Mutations in a minibinder against a Micrococcaceae arginase family protein

The target was an arginase family protein from Micrococcaceae.

Target sequence: MTRGWGLQLVVPLWQGSNEPGIASGAERLAEMVEQSGLRRRVDPDLGSNEECPVGEDSSLIKGRPAVEEHLNEANGILRSLAPRSVLTLGGDCAVEVAPISHLAAIHPELRVVWIDAHADLNTPESSPSGLAHGMPLRTVLGEGDAELVPATTVLPDRVALVGTRSIDKPEQEFIEAHGLRVLSPRHLRQDPGSLAEFVDSWLPEGAPLYVHLDLDVLDPEVWPAVALPEPDGLDVPALVAAIDSLQDRGDVVGVGITEYVPEVRHDPSTLRPVLHSLGIGLHDR

Starting binder sequence: DFDDFDDFDLFDFSEFSAEEILNDRRLVFYMARRFLNWIQDNENVKEVFANEEDTDEILVELLEEYQEEKGLKPYGEKDMKKLVKKFKRIFRKQ

Computed backbone of the complex, before any changes:
């Protein structure tokens, strides 16, 4: 039920989103989650790069130095400790590049499930905002800023998107060009068991699996504590059912929890059944 | 129905006043998505969003063009500016 992790990695990166409250989200997750082994905190000395500059001249990614420094430190920790399983407590979604690349190198058959209201499939060139948190899945697939694309990438047929409901045109073109599997929140909400049918053809039994969870996959009536609330999201029973189907089929070797903004009014206990379904040990209330 | 990402056609925005849209988070969100997709088909995205100080005025002009192309009634200048500010916040994950 609850499990140990080879490493718990706390990454309070917010410059990928330009939402400082997301750093507080990483802190709150670290307070809720029981330490079950090694825990390391990413905390590079950013100096003047701590601010997320707007309209950077030579870079298409706002705040790229801060994003790069966090990923470089995370990669250094992962390389040094070589954990076979990782729980990542973010931070914005840009944190995911490091643990996914690490686990892909260790688990050659790794699949990635992107549970997120967004596809995160923009490139620096296609992104209207220039914010890195909208790019990390594309970066993990080998496309993006040359300094941020990781050494080990994931093939598109190893990725599935779940709960996705905000996709712009360049992302849709990429999804169609590569035949990416996408499961809408409407179906998951109406038929909580539908993910089991979806994964039967895509996820080999016992295959190593990384679960990316952006909390904005939840409907804001259920979980408002995110930077970018999107209507028509999942409720907790639908999300838990999806996670249970994945746990029944694959071997979860990594989880990332991202985009938490705790200063938005919410009930933190709402998240407990979701984290529990991911095998995450939690402190008593 | 699980892979249908084009919810854009669920709403006929001609049925709503600017005030009704501004006060309904779902209508703002879906209109923002349709508008961004239209921009991406018709404009150089990096030029539109290049200068944060100018982006509001550029987006107001583009929203007027979008509405004319879609046969929508024009909104007042204040309501257009309010919509654009809300759309910009929504675009931050894109």

All structures and outcomes were computed, so statements about binding describe predicted interface quality and were not tested experimentally.

The starting binder served as the first template, and mutating it with D4Y+R33T+Q94V gave a large predicted loss. In the template, binder R33 in helix 3 hydrogen-bonded to the backbone of target R165, the C-terminal Q94 hydrogen-bonded to target S166, and D4 grazed target R186. The variant could not be placed reliably. Threonine's shorter reach and valine's lack of a polar side chain were plausible but unconfirmed causes.

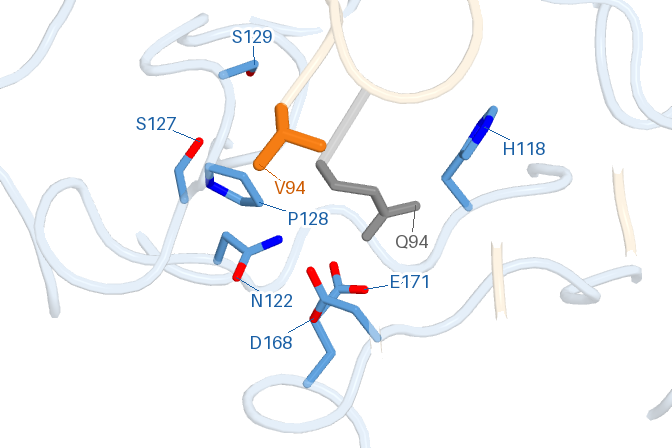
Q94V overlaid on the template pose near target N122, P128 and D168, with the old side chain gray, the new one orange and target residues blue. Only one of the repeated predictions is pictured each time, with dashes for its possible hydrogen bonds; the text goes by what most predictions agree on, which may be fewer bonds.

D3F+V45L+K46W scored below the template. Binder F3 gained packing on target S184, and L45 in helix 4 shifted its contact from target P128 to S126. Binder W46 lay against target L60 and E125 but lacked the lysine's hydrogen bonds to the backbone of target P124 and S127. The added nonpolar contact apparently did not make up for what was lost.

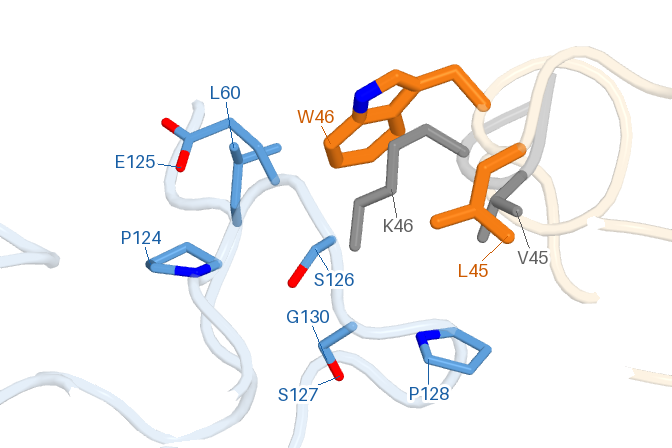
K46W and V45L beside target L60, P124, E125, S126 and P128.

F2L+D3N+D7L was computed to be strongly unfavorable, and no dependable binding pose emerged. Binder F2 and D3 in helix 1 had made little or no contact, whereas D7 in the following loop had formed a salt bridge with target R186. Leucine cannot pair with that charge, which may have contributed.

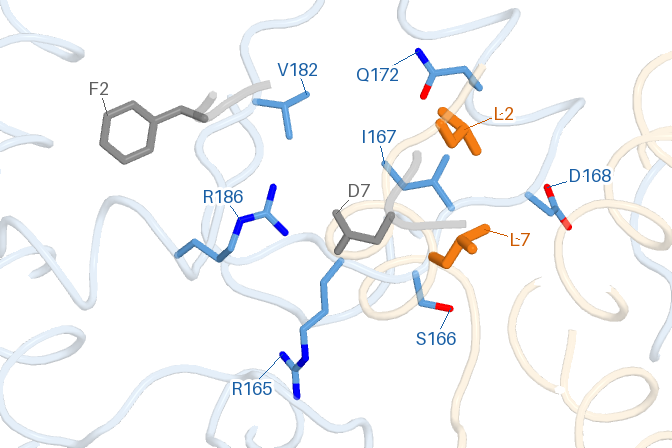
F2L and D7L overlaid on the template pose near target I167, V182 and R186.

Y30F+R33E+R92K scored far below the template and likewise left the binder's position uncertain. Y30F removed the hydroxyl that had bonded to target D232, and R33E replaced a hydrogen-bond donor to the target R165 backbone with an acid. Binder R92 in helix 6 had bonded to the backbone of target S17 and N18, an arrangement lysine might not reproduce without arginine's broad guanidinium group.

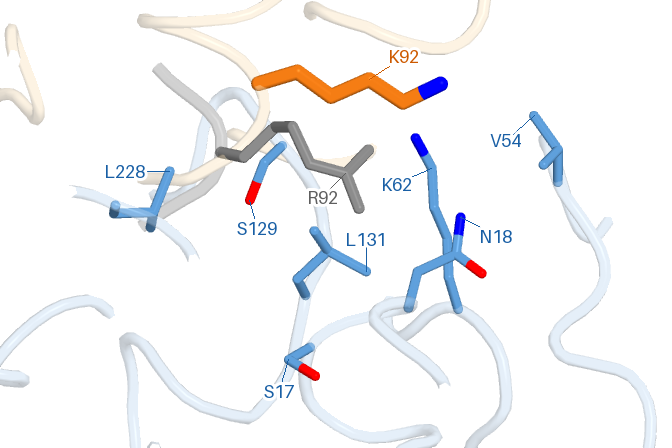
R92K overlaid on the template pose near target S17, N18, S129 and L131.

F2Y+F29Q+Q94R was predicted to be very harmful. Binder Y2 gained packing on target Q172, I175, E176 and V182, and R94 added a salt bridge with target D168. However, binder Q29 in helix 3 reached only target P231, where phenylalanine had also covered S166 and E230. Binder Q40 also lost its hydrogen bond to target D168, perhaps through competition with the new arginine.

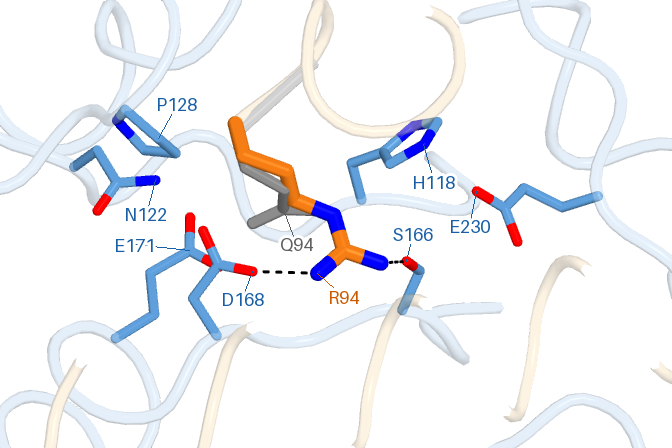
Q94R among target N122, P128, S166 and D168.

With R26Y+F49A+R92F, the design was far inferior by the score, and its pose was unresolved. The mutations removed the charge with which binder R26 had paired with target D232, the F49 ring that had rested on target P128, and the R92 donors to the backbone of target S17 and N18. Any of these could have mattered.

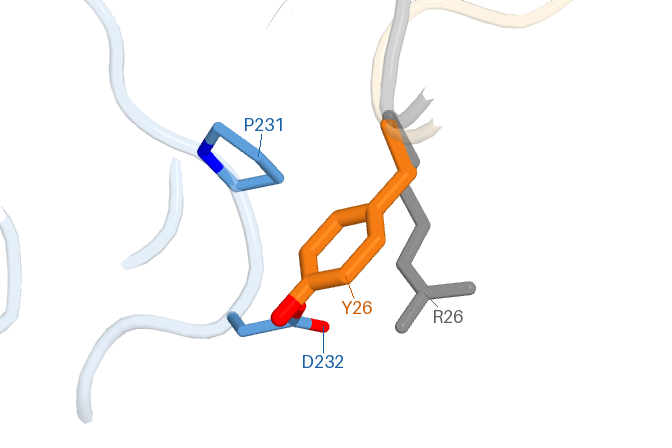
R26Y overlaid on the template pose beside target P231 and D232.

D1S+F2Y+Q94R produced a predicted loss. Binder position 1 stayed off the interface, and Y2 only brushed target V182. Binder R94 again formed a salt bridge with target D168, while its backbone exchanged a bond to target N122 for one to S129. The bond from binder Q40 to target D168 again disappeared, consistent with competition for that carboxylate.

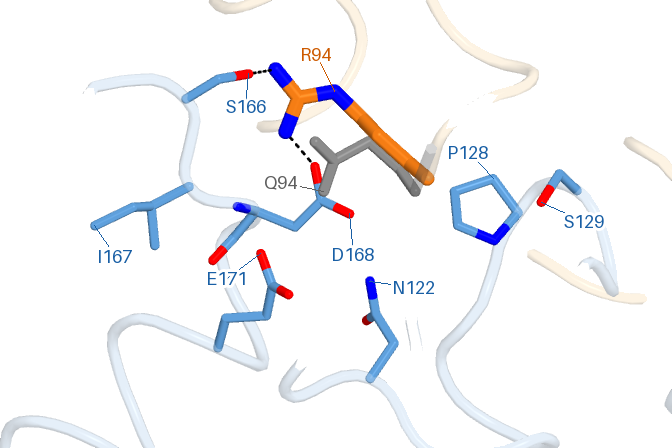
Q94R with target N122, S129, S166 and D168.

F29M+V45I+E52A scored far below the template. Binder I45 preserved the packing on target P128, and M29 kept target E230 and P231 but lost S166. E52A in helix 5 abolished a salt bridge with target K62. That lost charge pair and the reduced packing may have outweighed a new bridge between binder R33 and target E230.

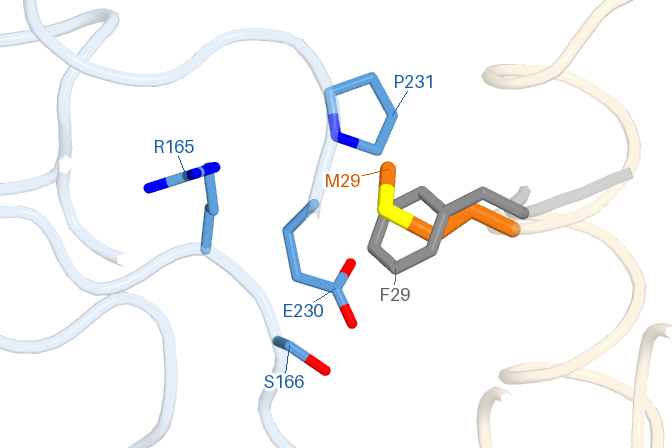
F29M next to target S166, E230 and P231.

For F2Y+D7N+F49K, the predicted loss was large. Binder Y2 made only glancing contact, and N7 replaced the salt bridge to target R186 with a hydrogen bond. Binder K49 in helix 4 still touched target P128 and added bonds to the backbone of target P124, E125 and S127, but binder Q40 loosened its hold on target D168 and K169. Placing a charge where a ring had covered proline may have cost more than the new bonds returned.

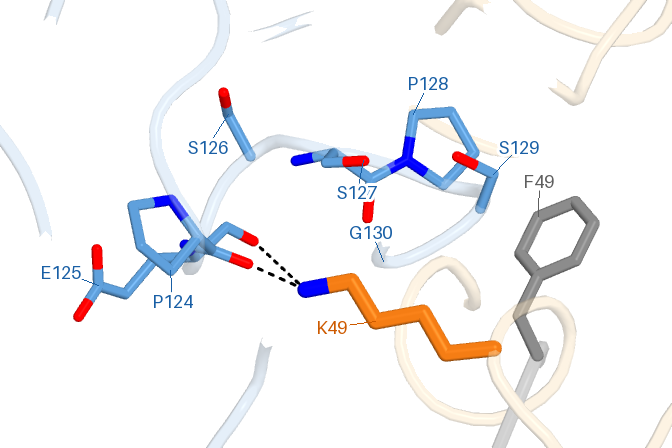
F49K along the target loop from P124 to G130.

D6N+D7N+Q40Y scored above the template and replaced it. Binder Y40 in helix 3 kept glutamine's bond to target D168 and its packing on target D168, K169 and P170, while its bond to the target backbone moved from K169 to S126. The longer aromatic side chain thus linked two target segments, a plausible source of the gain. Binder N6 and N7 made only light contact, and the position 7 salt bridge was gone. Binder R33 also shifted from target R165 to bond with the I167 backbone and D168, so tyrosine alone could not be credited.

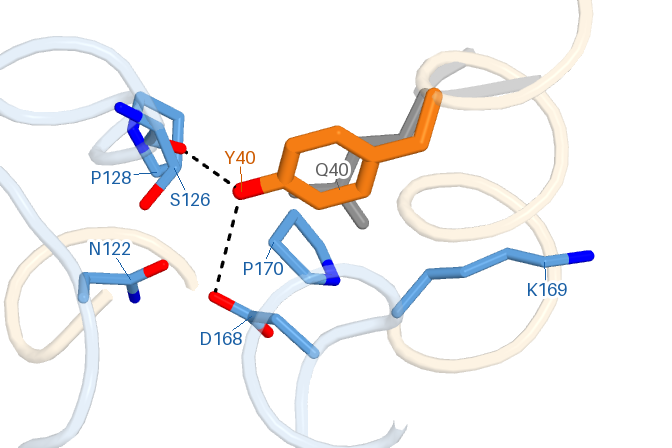
Q40Y near target S126, D168, K169 and P170.

On this template, F2Y+F29Q+N51D was predicted to be harmless but no better, and was not kept. Binder Q29 gave up packing on target S166 but hydrogen-bonded to target E230, possibly offsetting the loss of the ring. Binder position 2 moved from target E176 to K169 and Q172, and loop position 51 remained out of contact. F2Y+F29Q had earlier been part of a large loss, so its effect appeared to depend on context.

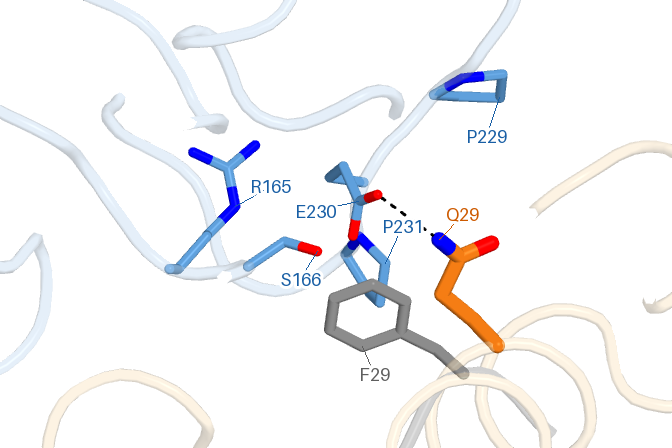
F29Q beside target S166, E230 and P231.

D1S+F2Y+Q94R, now applied alongside Y40, scored about level with the template, which was retained. Binder S1 and Y2 made no lasting contact. Binder R94 formed salt bridges with target D168 and E230, while R33 lost its bonds to target I167 and D168, suggesting an even trade. Unlike Q40 under the same mutations, binder Y40 kept its bond to target D168.

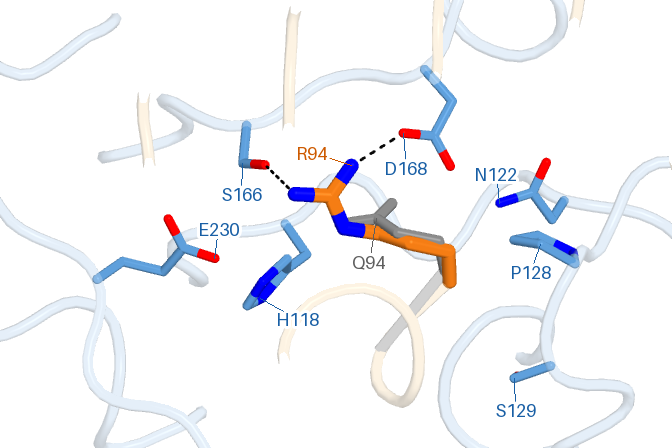
Q94R near target P128, S166, D168 and E230.

R25M+F49V+R89M was computed to be unfavorable. Binder R25 had been peripheral, and V49 still rested on target P128. The clearest change was in helix 6, where R89M removed a salt bridge with target E19 and a bond to the target A227 backbone, leaving faint contact with target L228. Binder K93 also lost its bridge to target D120, so weaker charge pairing was a likely cause.

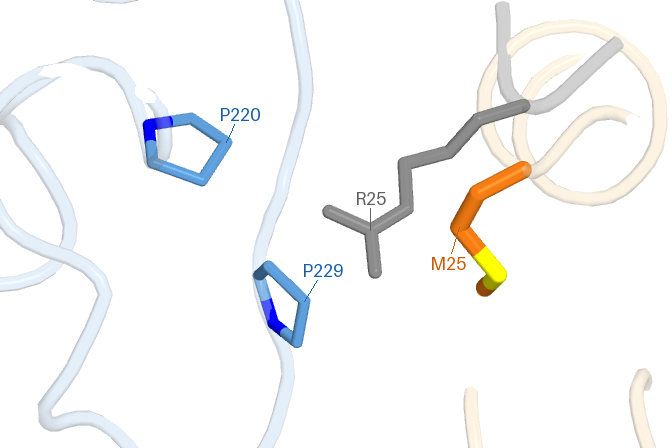
R25M near target P220 and P229.

N7Y+F8H+K93Q gave neither a predicted gain nor a loss, and the template stood. Binder Q93 in helix 6 kept packing on target H118 and L228 but gave up the lysine's salt bridges with target D116, D120, D214 and D216. Binder Y7 gained bonds to the backbone of target R165 and I167, and H8 stayed clear of the target. The new bonds may have compensated, or the cost of burying lysine may have offset much of the value of its bridges.

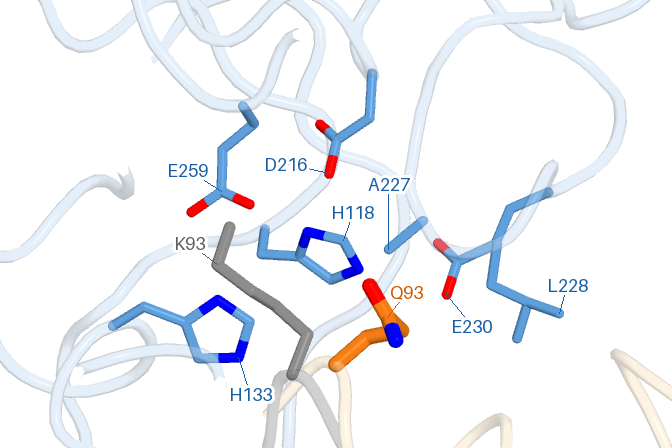
K93Q among target H118, H133, D216 and L228.

F5Y+R33K+Q94R was superior by the score and became the template. Binder Y5 in helix 1 extended its packing from target V182 to I167. Binder K33 bonded to the target R165 backbone, giving up the arginine's bonds to target I167 and D168, and R94 took over the D168 salt bridge while losing the bond to target S166. Nearby, binder F2 gained packing on target D168 and K169, and N7 bonded to target R186. Since earlier designs with Q94R had not improved, the gain may have come from the other mutations or from this division of partners.

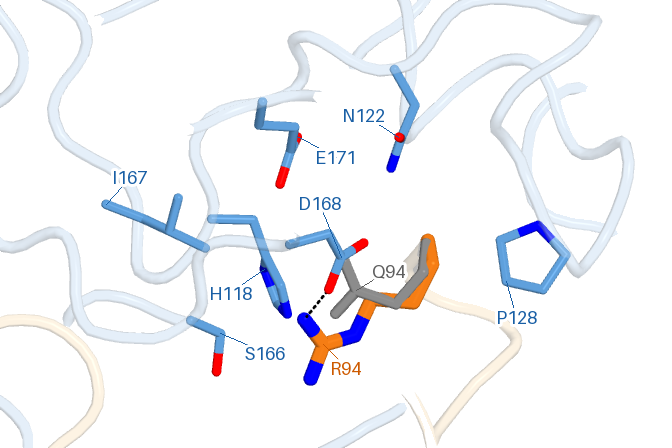
Q94R beside target N122, P128, I167 and D168.

R25I+F29L+R92L was predicted to be strongly harmful. Binder I25 lost a marginal contact, and L29 retained little of the ring's packing on target E230 and P231. R92L removed a salt bridge with target E19 and hydrogen bonds to target N18 and H133, leaving only faint contacts. Binder K33 and K46 also lost their bonds to the target backbone, suggesting that the disturbance spread across the interface.

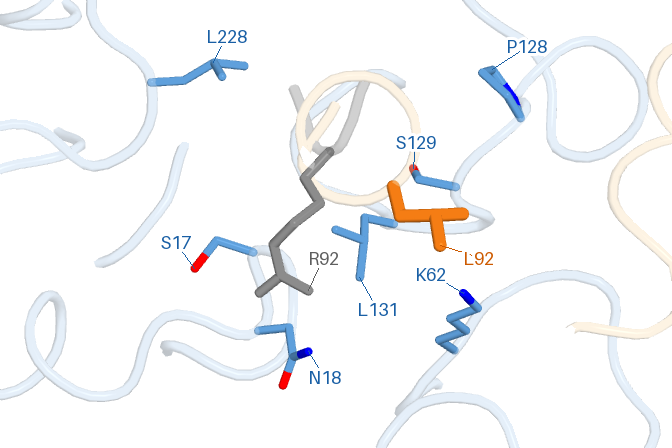
R92L near target N18, K62, S129 and L131.

The best design therefore carried F5Y+D6N+D7N+R33K+Q40Y+Q94R. It scored far above the starting binder, and its interface was predicted with confidence.

Best binder sequence: DFDDYNNFDLFDFSEFSAEEILNDRRLVFYMAKRFLNWIYDNENVKEVFANEEDTDEILVELLEEYQEEKGLKPYGEKDMKKLVKKFKRIFRKR

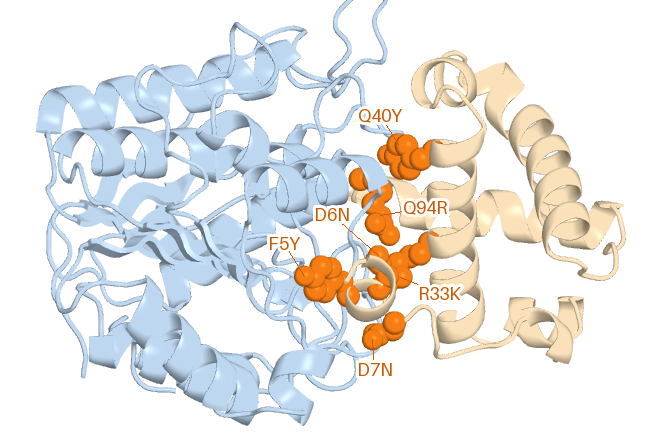
The whole final complex, with the target pale blue, the binder pale orange and the side chains that differ from the start as orange spheres.

Because every design combined mutations, preferences at single positions remained inferences. The predictions favored a basic binder C-terminus, with R89 and R92 facing target E19 and neighboring backbone, and R94 paired with target D168 when Y5, K33 and Y40 were present. Binder K93 reached the target's acidic cluster around D214 and D216, although glutamine was tolerated in one combination. In binder helix 3, they favored tyrosine at 40 between target S126 and P170, a long basic side chain at 33, and R26, F29 and Y30 against target E230, P231 and D232. Elsewhere in the binder, they favored nonpolar V45 and F49 on target P128, K46 as a donor to the same target loop, acidic E52 opposite target K62, and an aromatic residue at 5 on target I167 and V182, followed by neutral polar residues at 6 and 7.

The predictions argued most consistently against replacing binder R92 or F49, since every design that did so scored lower. They also disfavored combinations that put threonine or glutamate at binder position 33, or that exchanged bonded polar side chains at 7, 46, 52, 89 or 94 for nonpolar ones.